User: The target is protein TusB from Buchnera aphidicola: MLHILMRSPFEINMILLIDLLRSNDDVVVLQDSVILSVNDNIFLKKLLSIPIVLYAIKQDVYARGIQKIISYKVNVIDYVQFVYLTKKHKKQMSW

The starting minibinder is: SLAEAIAGLEQARRDVRNGESIERTIARLRDVRDALERFIDRSFVRTYSSLLERARSPTDLLELIEMSLRRARAA

Predicted starting complex, target first:
């Protein structure tokens, strides 16, 4: 399943998301959710404890001024790569 | 100075960990924002302001503080 996060991490039920994540899920963060990609974010450590891949949209990272502090464990991607992710998974969930 | 902004963030972190009121910590973090905008790009300062407005818990404040320390130390 692809999990698509767009809202601020202050507004997402992160505990529920972490409980729903399974192996072979992917998580992509867009818009305000890109803040989850910052090194030392408390939810980032919990997300990456699950065998998933975390992606962040480059445009939204740069628009928020966090490009210098993104964790090396997060894959920064463009919109072409994002479209590929949406086609890779049969099911998608938005948060 | 940027050092003063970093010190303010570190003090705010201690205050949250010591159980200081959310409202007082938000007020301190507004003062830190004014110092940050002298040295940090406007796009980050807008992100800081947006998150500060939405912060409702000590956890929210700690996340904002830790992110801002990382950004300020990378400047």
């Amino acid at each position: 399943m692809l999990h698509i996060l767009m809202r601020s991490p202050f507004e997402i039920n992160m505990i529920l998301l972490i409980d729903l994540l399974r192996s072979n899920d992917d998580v992509v963060v867009l818009q305000d959710s890109v803040i989850l990609s910052v090194n030392d974010n408390i939810f980032l450590k919990k997300l990456l404890s699950i065998p998933i891949v975390l992606y962040a949209i480059k445009q939204d990272v740069y628009a928020r001024g966090i490009q210098k502090i993104i964790s090396y464990k997060v894959n920064v991607i463009d919109y072409v790569q994002f479209v590929y992710l949406t086609k890779k998974h049969k099911k998608q969930m938005s948060w | 100075s940027l050092a003063e902004a970093i010190a303010g963030l570190e003090q705010a972190r201690r205050d949250v960990r010591n159980g200081e009121s959310i409202e007082r910590t938000i007020a301190r973090l507004r003062d830190v924002r004014d110092a940050l905008e002298r040295f940090i790009d406007r796009s980050f300062v807008r992100t800081y302001s947006s998150l500060l407005e939405r912060a409702r818990s000590p956890t929210d404040l700690l996340e904002l503080i830790e992110m801002s320390l990382r950004r300020a130390r990378a400047a």

Where do they meet?

Advisor: The binder's third and fourth helices cover a greasy target patch including Phe10, Ile35, Val38, Ile42 and Ile66, bordered by acidic Glu11, Asp32 and Asp40. Every structure and outcome here is computed, not measured. Each step makes swaps in the binder and is compared with the reference, the best design so far.

User: Predict the outcome of T47E+E63W+R70H+A74W. Binder Thr47 touches target Ile35 and hydrogen-bonds to Arg64's backbone, Glu63 meets Asn41 and Ile42, Arg70 pairs with Asp40, and Ala74 grazes Lys68 and Ile69.

Advisor: Complex formation is predicted to be disfavoured, with no reliable placement of the binder. Lost polar bonds or tryptophan's bulk could be responsible.

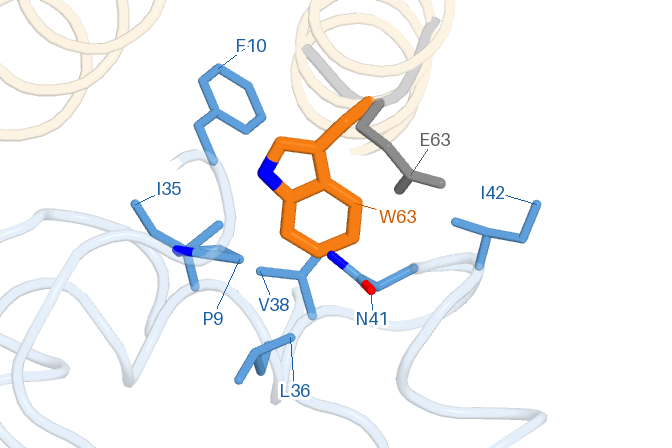
E63W overlaid on the earlier pose near target Phe10 and Ile42, with the old side chain gray, the new orange and target residues blue. Throughout, dashed lines are the polar contacts of just the one model drawn; the description keeps to bonds found in a majority of the models.

User: I'm tempted to drop S43D+L51R+D60N+M67K. Ser43 skims target Tyr62 through Gly65, Leu51 touches Phe10 and Ile35, Asp60 Phe10, and Met67 Val38. Would I miss a better binder?

Advisor: No, predicted binding declines and the pose becomes uncertain. Putting charges against greasy residues may be costly, though no swap is isolated.

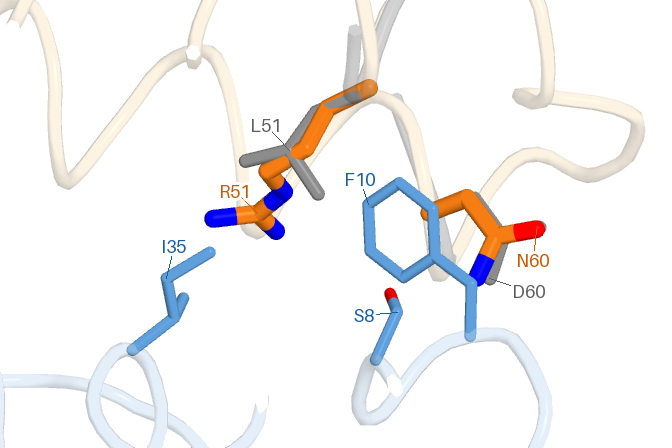
L51R and D60N overlaid on the earlier pose near target Phe10 and Ile35.

User: Explain how E66Q changes binding. Glu66 has no lasting target contact.

Advisor: It greatly boosts predicted binding and becomes the reference. Gln66 only brushes target Asp40 and Ile42, but removing a negative charge near Asp40 plausibly eases repulsion. Binder Glu63 gives up its bond to Ile42's backbone while gaining Pro9 and Phe10, and Thr47 settles against target Arg64.

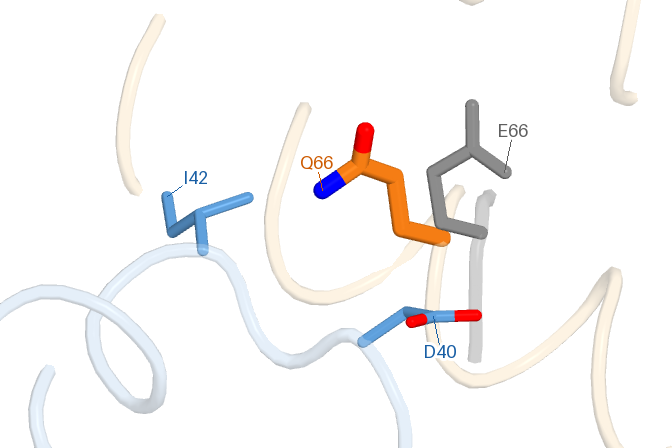
E66Q with target Asp40 and Ile42.

User: Arg54 forms salt bridges with target Glu11 and Asp32. What is the outcome of R54H?

Advisor: Complex formation is predicted to be strongly disfavoured. His54 merely grazes target Phe10, the pose shifts, and binder Thr47 and Glu63 lose contacts. Short and mostly uncharged, histidine probably cannot hold the acidic pair.

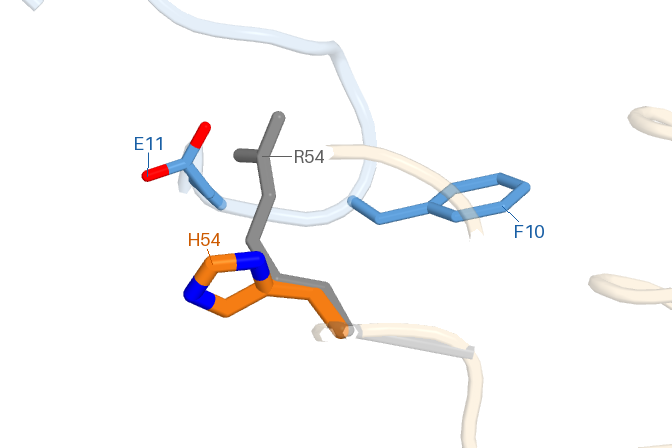
R54H near target Phe10 and Glu11, with the old binder overlaid on the new pose.

User: Would skipping R54K, at that same bridging arginine, mean missing a better binder?

Advisor: Yes, it is predicted to bind better and becomes the reference. Lys54 keeps both bridges and also lies against target Glu11. Its slimmer tip may fit the positive charge in more comfortably.

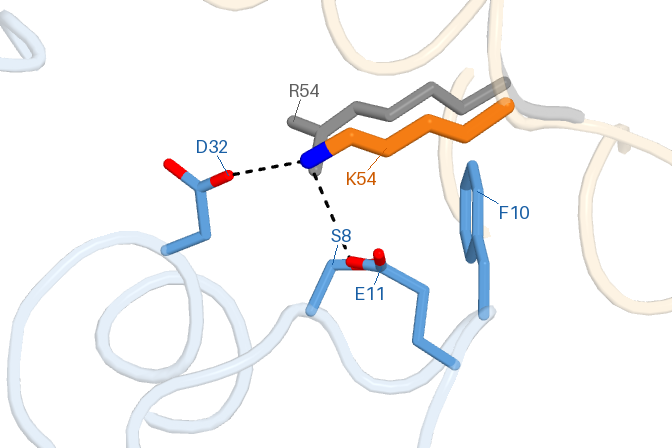
R54K with target Glu11 and Asp32.

User: Ala35, on the binder's second helix, makes no regular target contact. How does A35E change binding?

Advisor: It leaves predicted binding about as is, so the reference stands. Glu35 also lies away from the target, which likely explains the indifference.

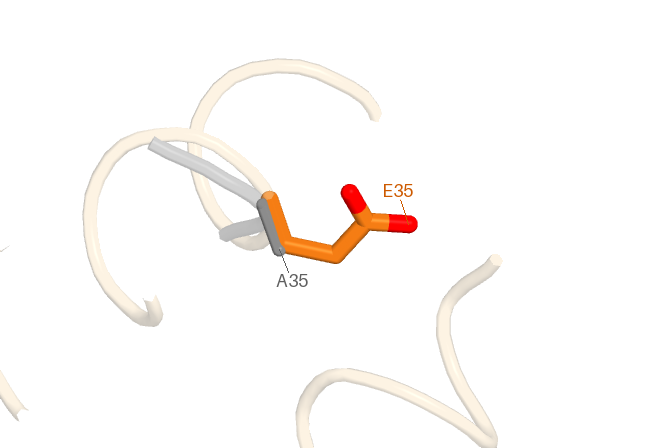
A35E, with no target residue close enough to draw.

User: Met67 now rests on target Ile35 and Val38. Predict the outcome of M67V.

Advisor: Complex formation is predicted to be disfavoured. Val67 keeps Val38 but loses Ile35, presumably through shorter reach. Binder Arg70 picks up Val38 and Asn39 without making up the difference.

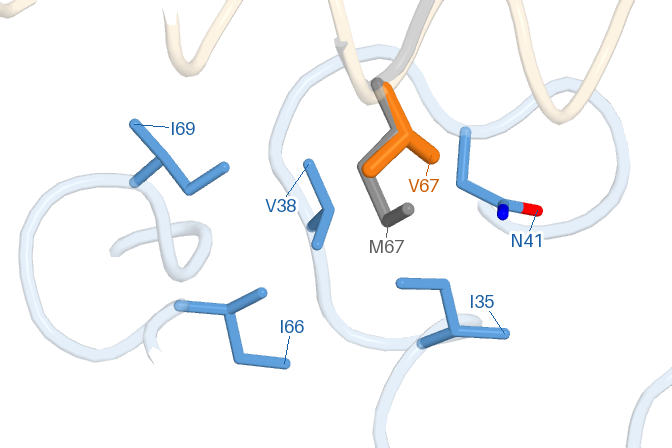
M67V with target Ile35 and Val38.

User: Can I drop F44H+E63H+L64I+R70Q? Phe44 covers target Gly65 and Ile66, Glu63 nestles among Pro9, Phe10, Ile42 and Phe43 while bonding to Asn41, Leu64 grazes Phe10, and Arg70 pairs with Asp40.

Advisor: Yes, predicted binding declines steeply, with no dependable pose. Disturbing both Phe44's greasy contact and Glu63's niche may be too much, but the blame is unresolved.

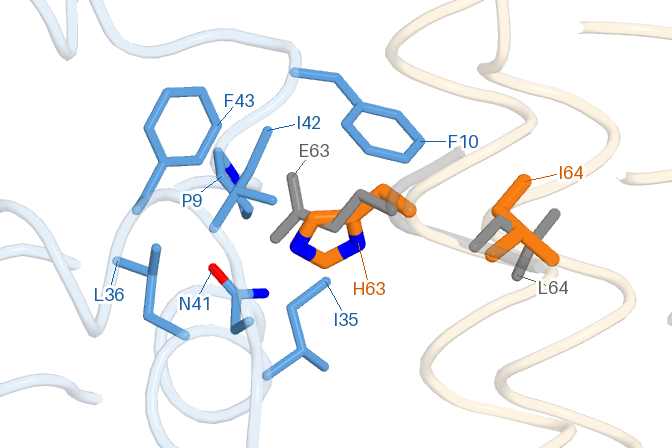
E63H and L64I near target Phe10, Asn41 and Ile42.

User: How does T47Q+A55V+Q66K+R71M change binding? Thr47 bonds to target Arg64's backbone, loop residue Ala55 touches Phe10, Gln66 brushes Asp40 and Ile42, and Arg71 sits near positive Lys68.

Advisor: It badly erodes predicted binding, leaving the placement unclear. Larger side chains at 47 and 55 might crowd close contacts, though any of the swaps could contribute.

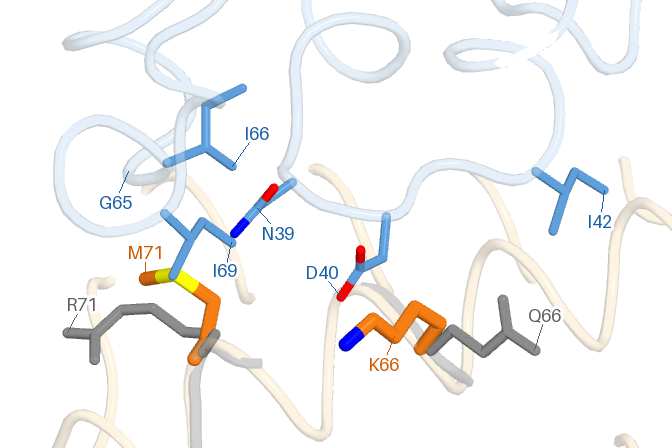
Q66K and R71M overlaid on the earlier pose near target Asp40, Ile42 and Ile69.

User: Predict the outcome of E63D, in that niche where Glu63 bonds to target Asn41.

Advisor: Complex formation is predicted to be disfavoured. Asp63 retains the bond and touches Phe10 and Ile42, but loses Pro9 and Phe43. The charge is unchanged, so glutamate's extra length probably matters.

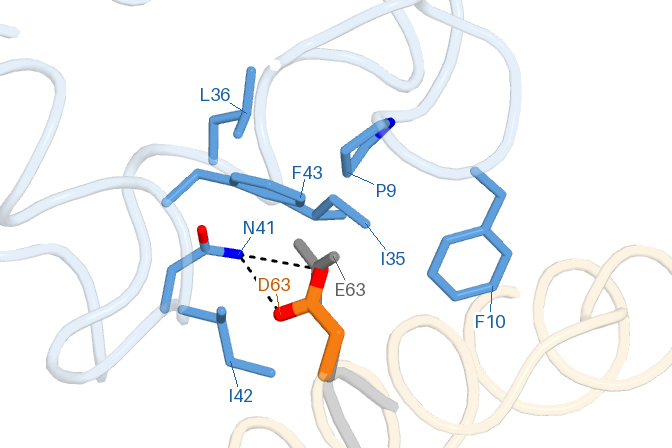
E63D with target Pro9, Phe10, Asn41, Ile42 and Phe43.

User: I'm tempted to drop S43A+M67V+R70V+R71M. Ser43 skims target Tyr62 through Gly65, Met67 touches Ile35 and Val38, Arg70 touches Ile69 and pairs with Asp40, and Arg71 neighbours Lys68. Would I miss anything?

Advisor: Yes, it is predicted to bind better, and all four swaps enter the reference. Ala43 still only skims, while Val67 here reaches both Ile35 and Val38. Val70 trades the salt bridge for Val38 and Asn39, keeping Ile69, and Met71 meets Ile66 and Ile69.

Broader greasy contact and less repulsion from target Lys68 could explain the gain, but no single swap earns the credit. M67V alone lowers predicted binding, so its neighbours apparently matter.

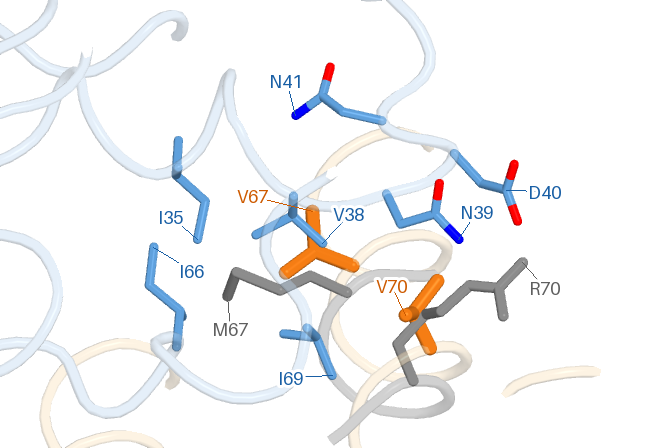
R70V and M67V with target Ile35, Val38, Asn39 and Ile69.

User: Explain how L51I+L62M+E63R+Q66D changes binding. Leu51 rests on target Phe10 and Ile35, Leu62 grazes Ile42, Glu63 fills its niche beside Asn41, and Gln66 now leans on Ile42.

Advisor: It sharply erodes predicted binding, and no clear pose emerges. Arginine may overfill the niche, and Asp66 restores negative charge near target Asp40, though neither is tested alone.

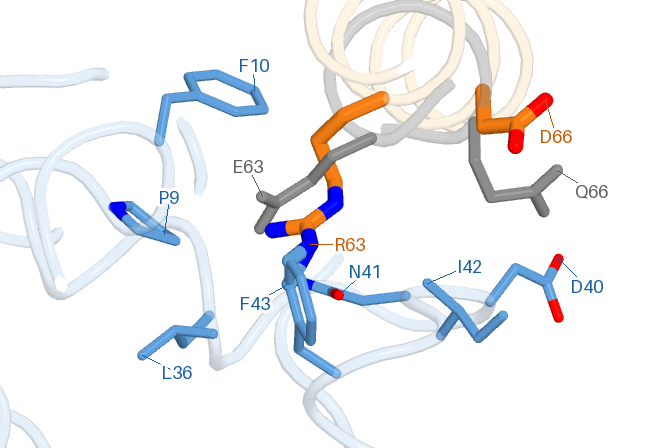
E63R and Q66D near target Asp40, Asn41 and Ile42.

User: Val67 spans target Ile35 and Val38. What is the outcome of V67A?

Advisor: Complex formation is predicted to be heavily disfavoured. Ala67 reaches only Ile35, and binder Glu63 loses some contact with Asn41. A lone methyl group likely leaves this greasy spot underfilled.

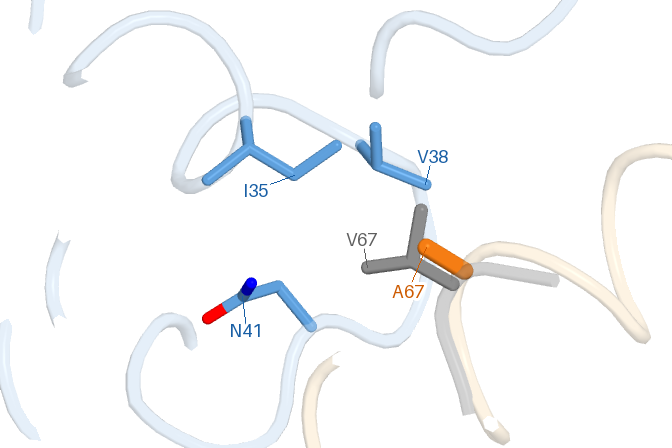
V67A with target Ile35, Val38 and Asn41.

User: Val70 sits against target Val38, Asn39 and Ile69. Would dropping V70Y cost me a better binder?

Advisor: No, predicted binding falls a long way. Tyr70 hydrogen-bonds to Asn39 and touches Asp40 and Ile69, but loses Val38, while binder Lys54 lies less closely against Glu11. The large ring may fit poorly despite its new bond.

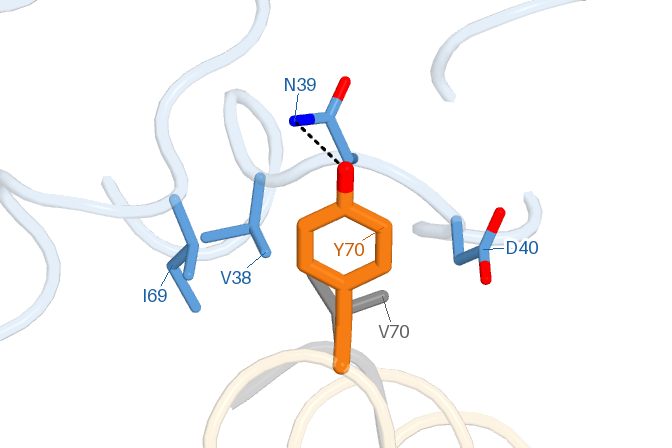
V70Y with target Val38, Asn39, Asp40 and Ile69.

User: Lys54 bridges target Glu11 and Asp32. What does K54E do to binding?

Advisor: It severely erodes predicted binding. Glu54 finds a hydrogen bond to target Ser8, but now faces the acidic pair with a like charge, probably turning attraction into repulsion.

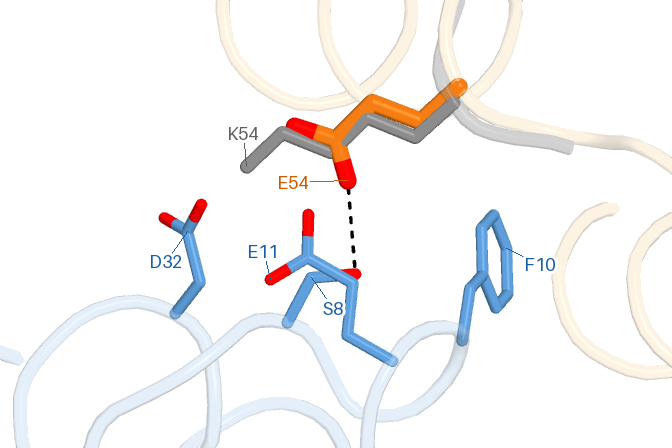
K54E with target Ser8, Glu11 and Asp32.

User: Predict the outcome of A43Q+T47Q+K54N+V67S. Ala43 skims target Tyr62 through Gly65, Thr47 bonds to Arg64, Lys54 holds the acidic pair, and Val67 covers Ile35 and Val38.

Advisor: Complex formation is predicted to be strongly disfavoured, with no trustworthy pose. Losing the charge at 54 and greasy bulk at 67 are plausible causes, given the single swaps there.

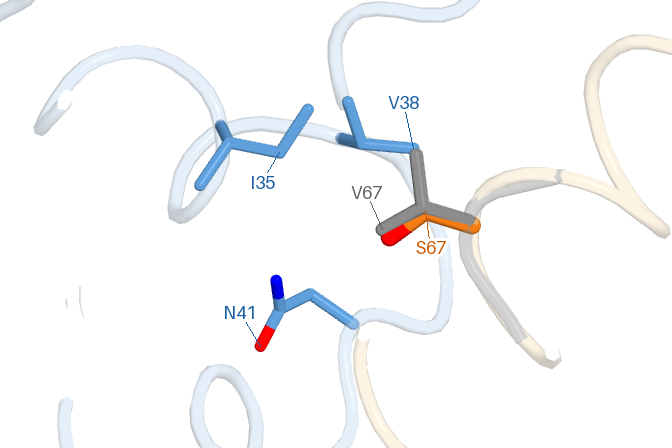
V67S overlaid on the earlier pose near target Ile35 and Val38.

User: Thr47 lies against target Arg64 and bonds to its backbone. Is T47V worth keeping?

Advisor: No, predicted binding drops sharply and the binder has no settled position. Valine is about threonine's size but lacks its hydroxyl, suggesting that the hydrogen bond is an anchor.

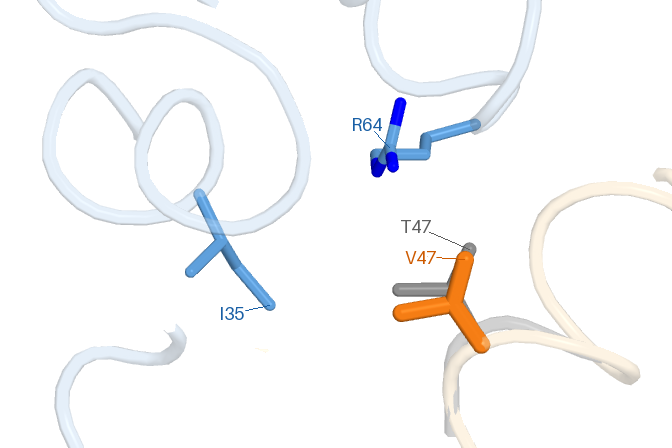
T47V with target Ile35 and Arg64.

User: Which design is best overall?

Advisor: The one carrying S43A+R54K+E66Q+M67V+R70V+R71M, which has a confidently modelled interface and is predicted to bind far better than the start: SLAEAIAGLEQARRDVRNGESIERTIARLRDVRDALERFIDRAFVRTYSSLLEKARSPTDLLELIQVSLVMARAA

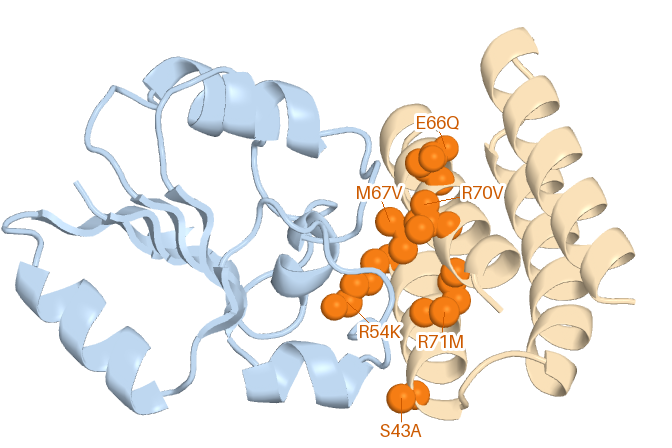
The final complex, with the target pale blue, the binder pale orange and side chains changed from the start as orange spheres.

User: So what does this target want from a binder?

Advisor: The predictions favour a positive charge at binder position 54 facing target Glu11 and Asp32, with lysine ahead of arginine. They favour threonine at 47 for Arg64's backbone, glutamate over aspartate at 63 for the niche by Asn41, and neutral glutamine at 66 near Asp40.

They also favour greasy Val67, Val70 and Met71, as a set, across target Ile35, Val38, Ile66 and Ile69. Binder Phe44 covers Ile66 and Leu51 covers Phe10 and Ile35, though neither is tested alone.

By these predictions, avoid negative charge at 54 or 66, histidine at 54, losing the hydroxyl at 47, shrinking 67 to alanine, and a bulky tyrosine at 70.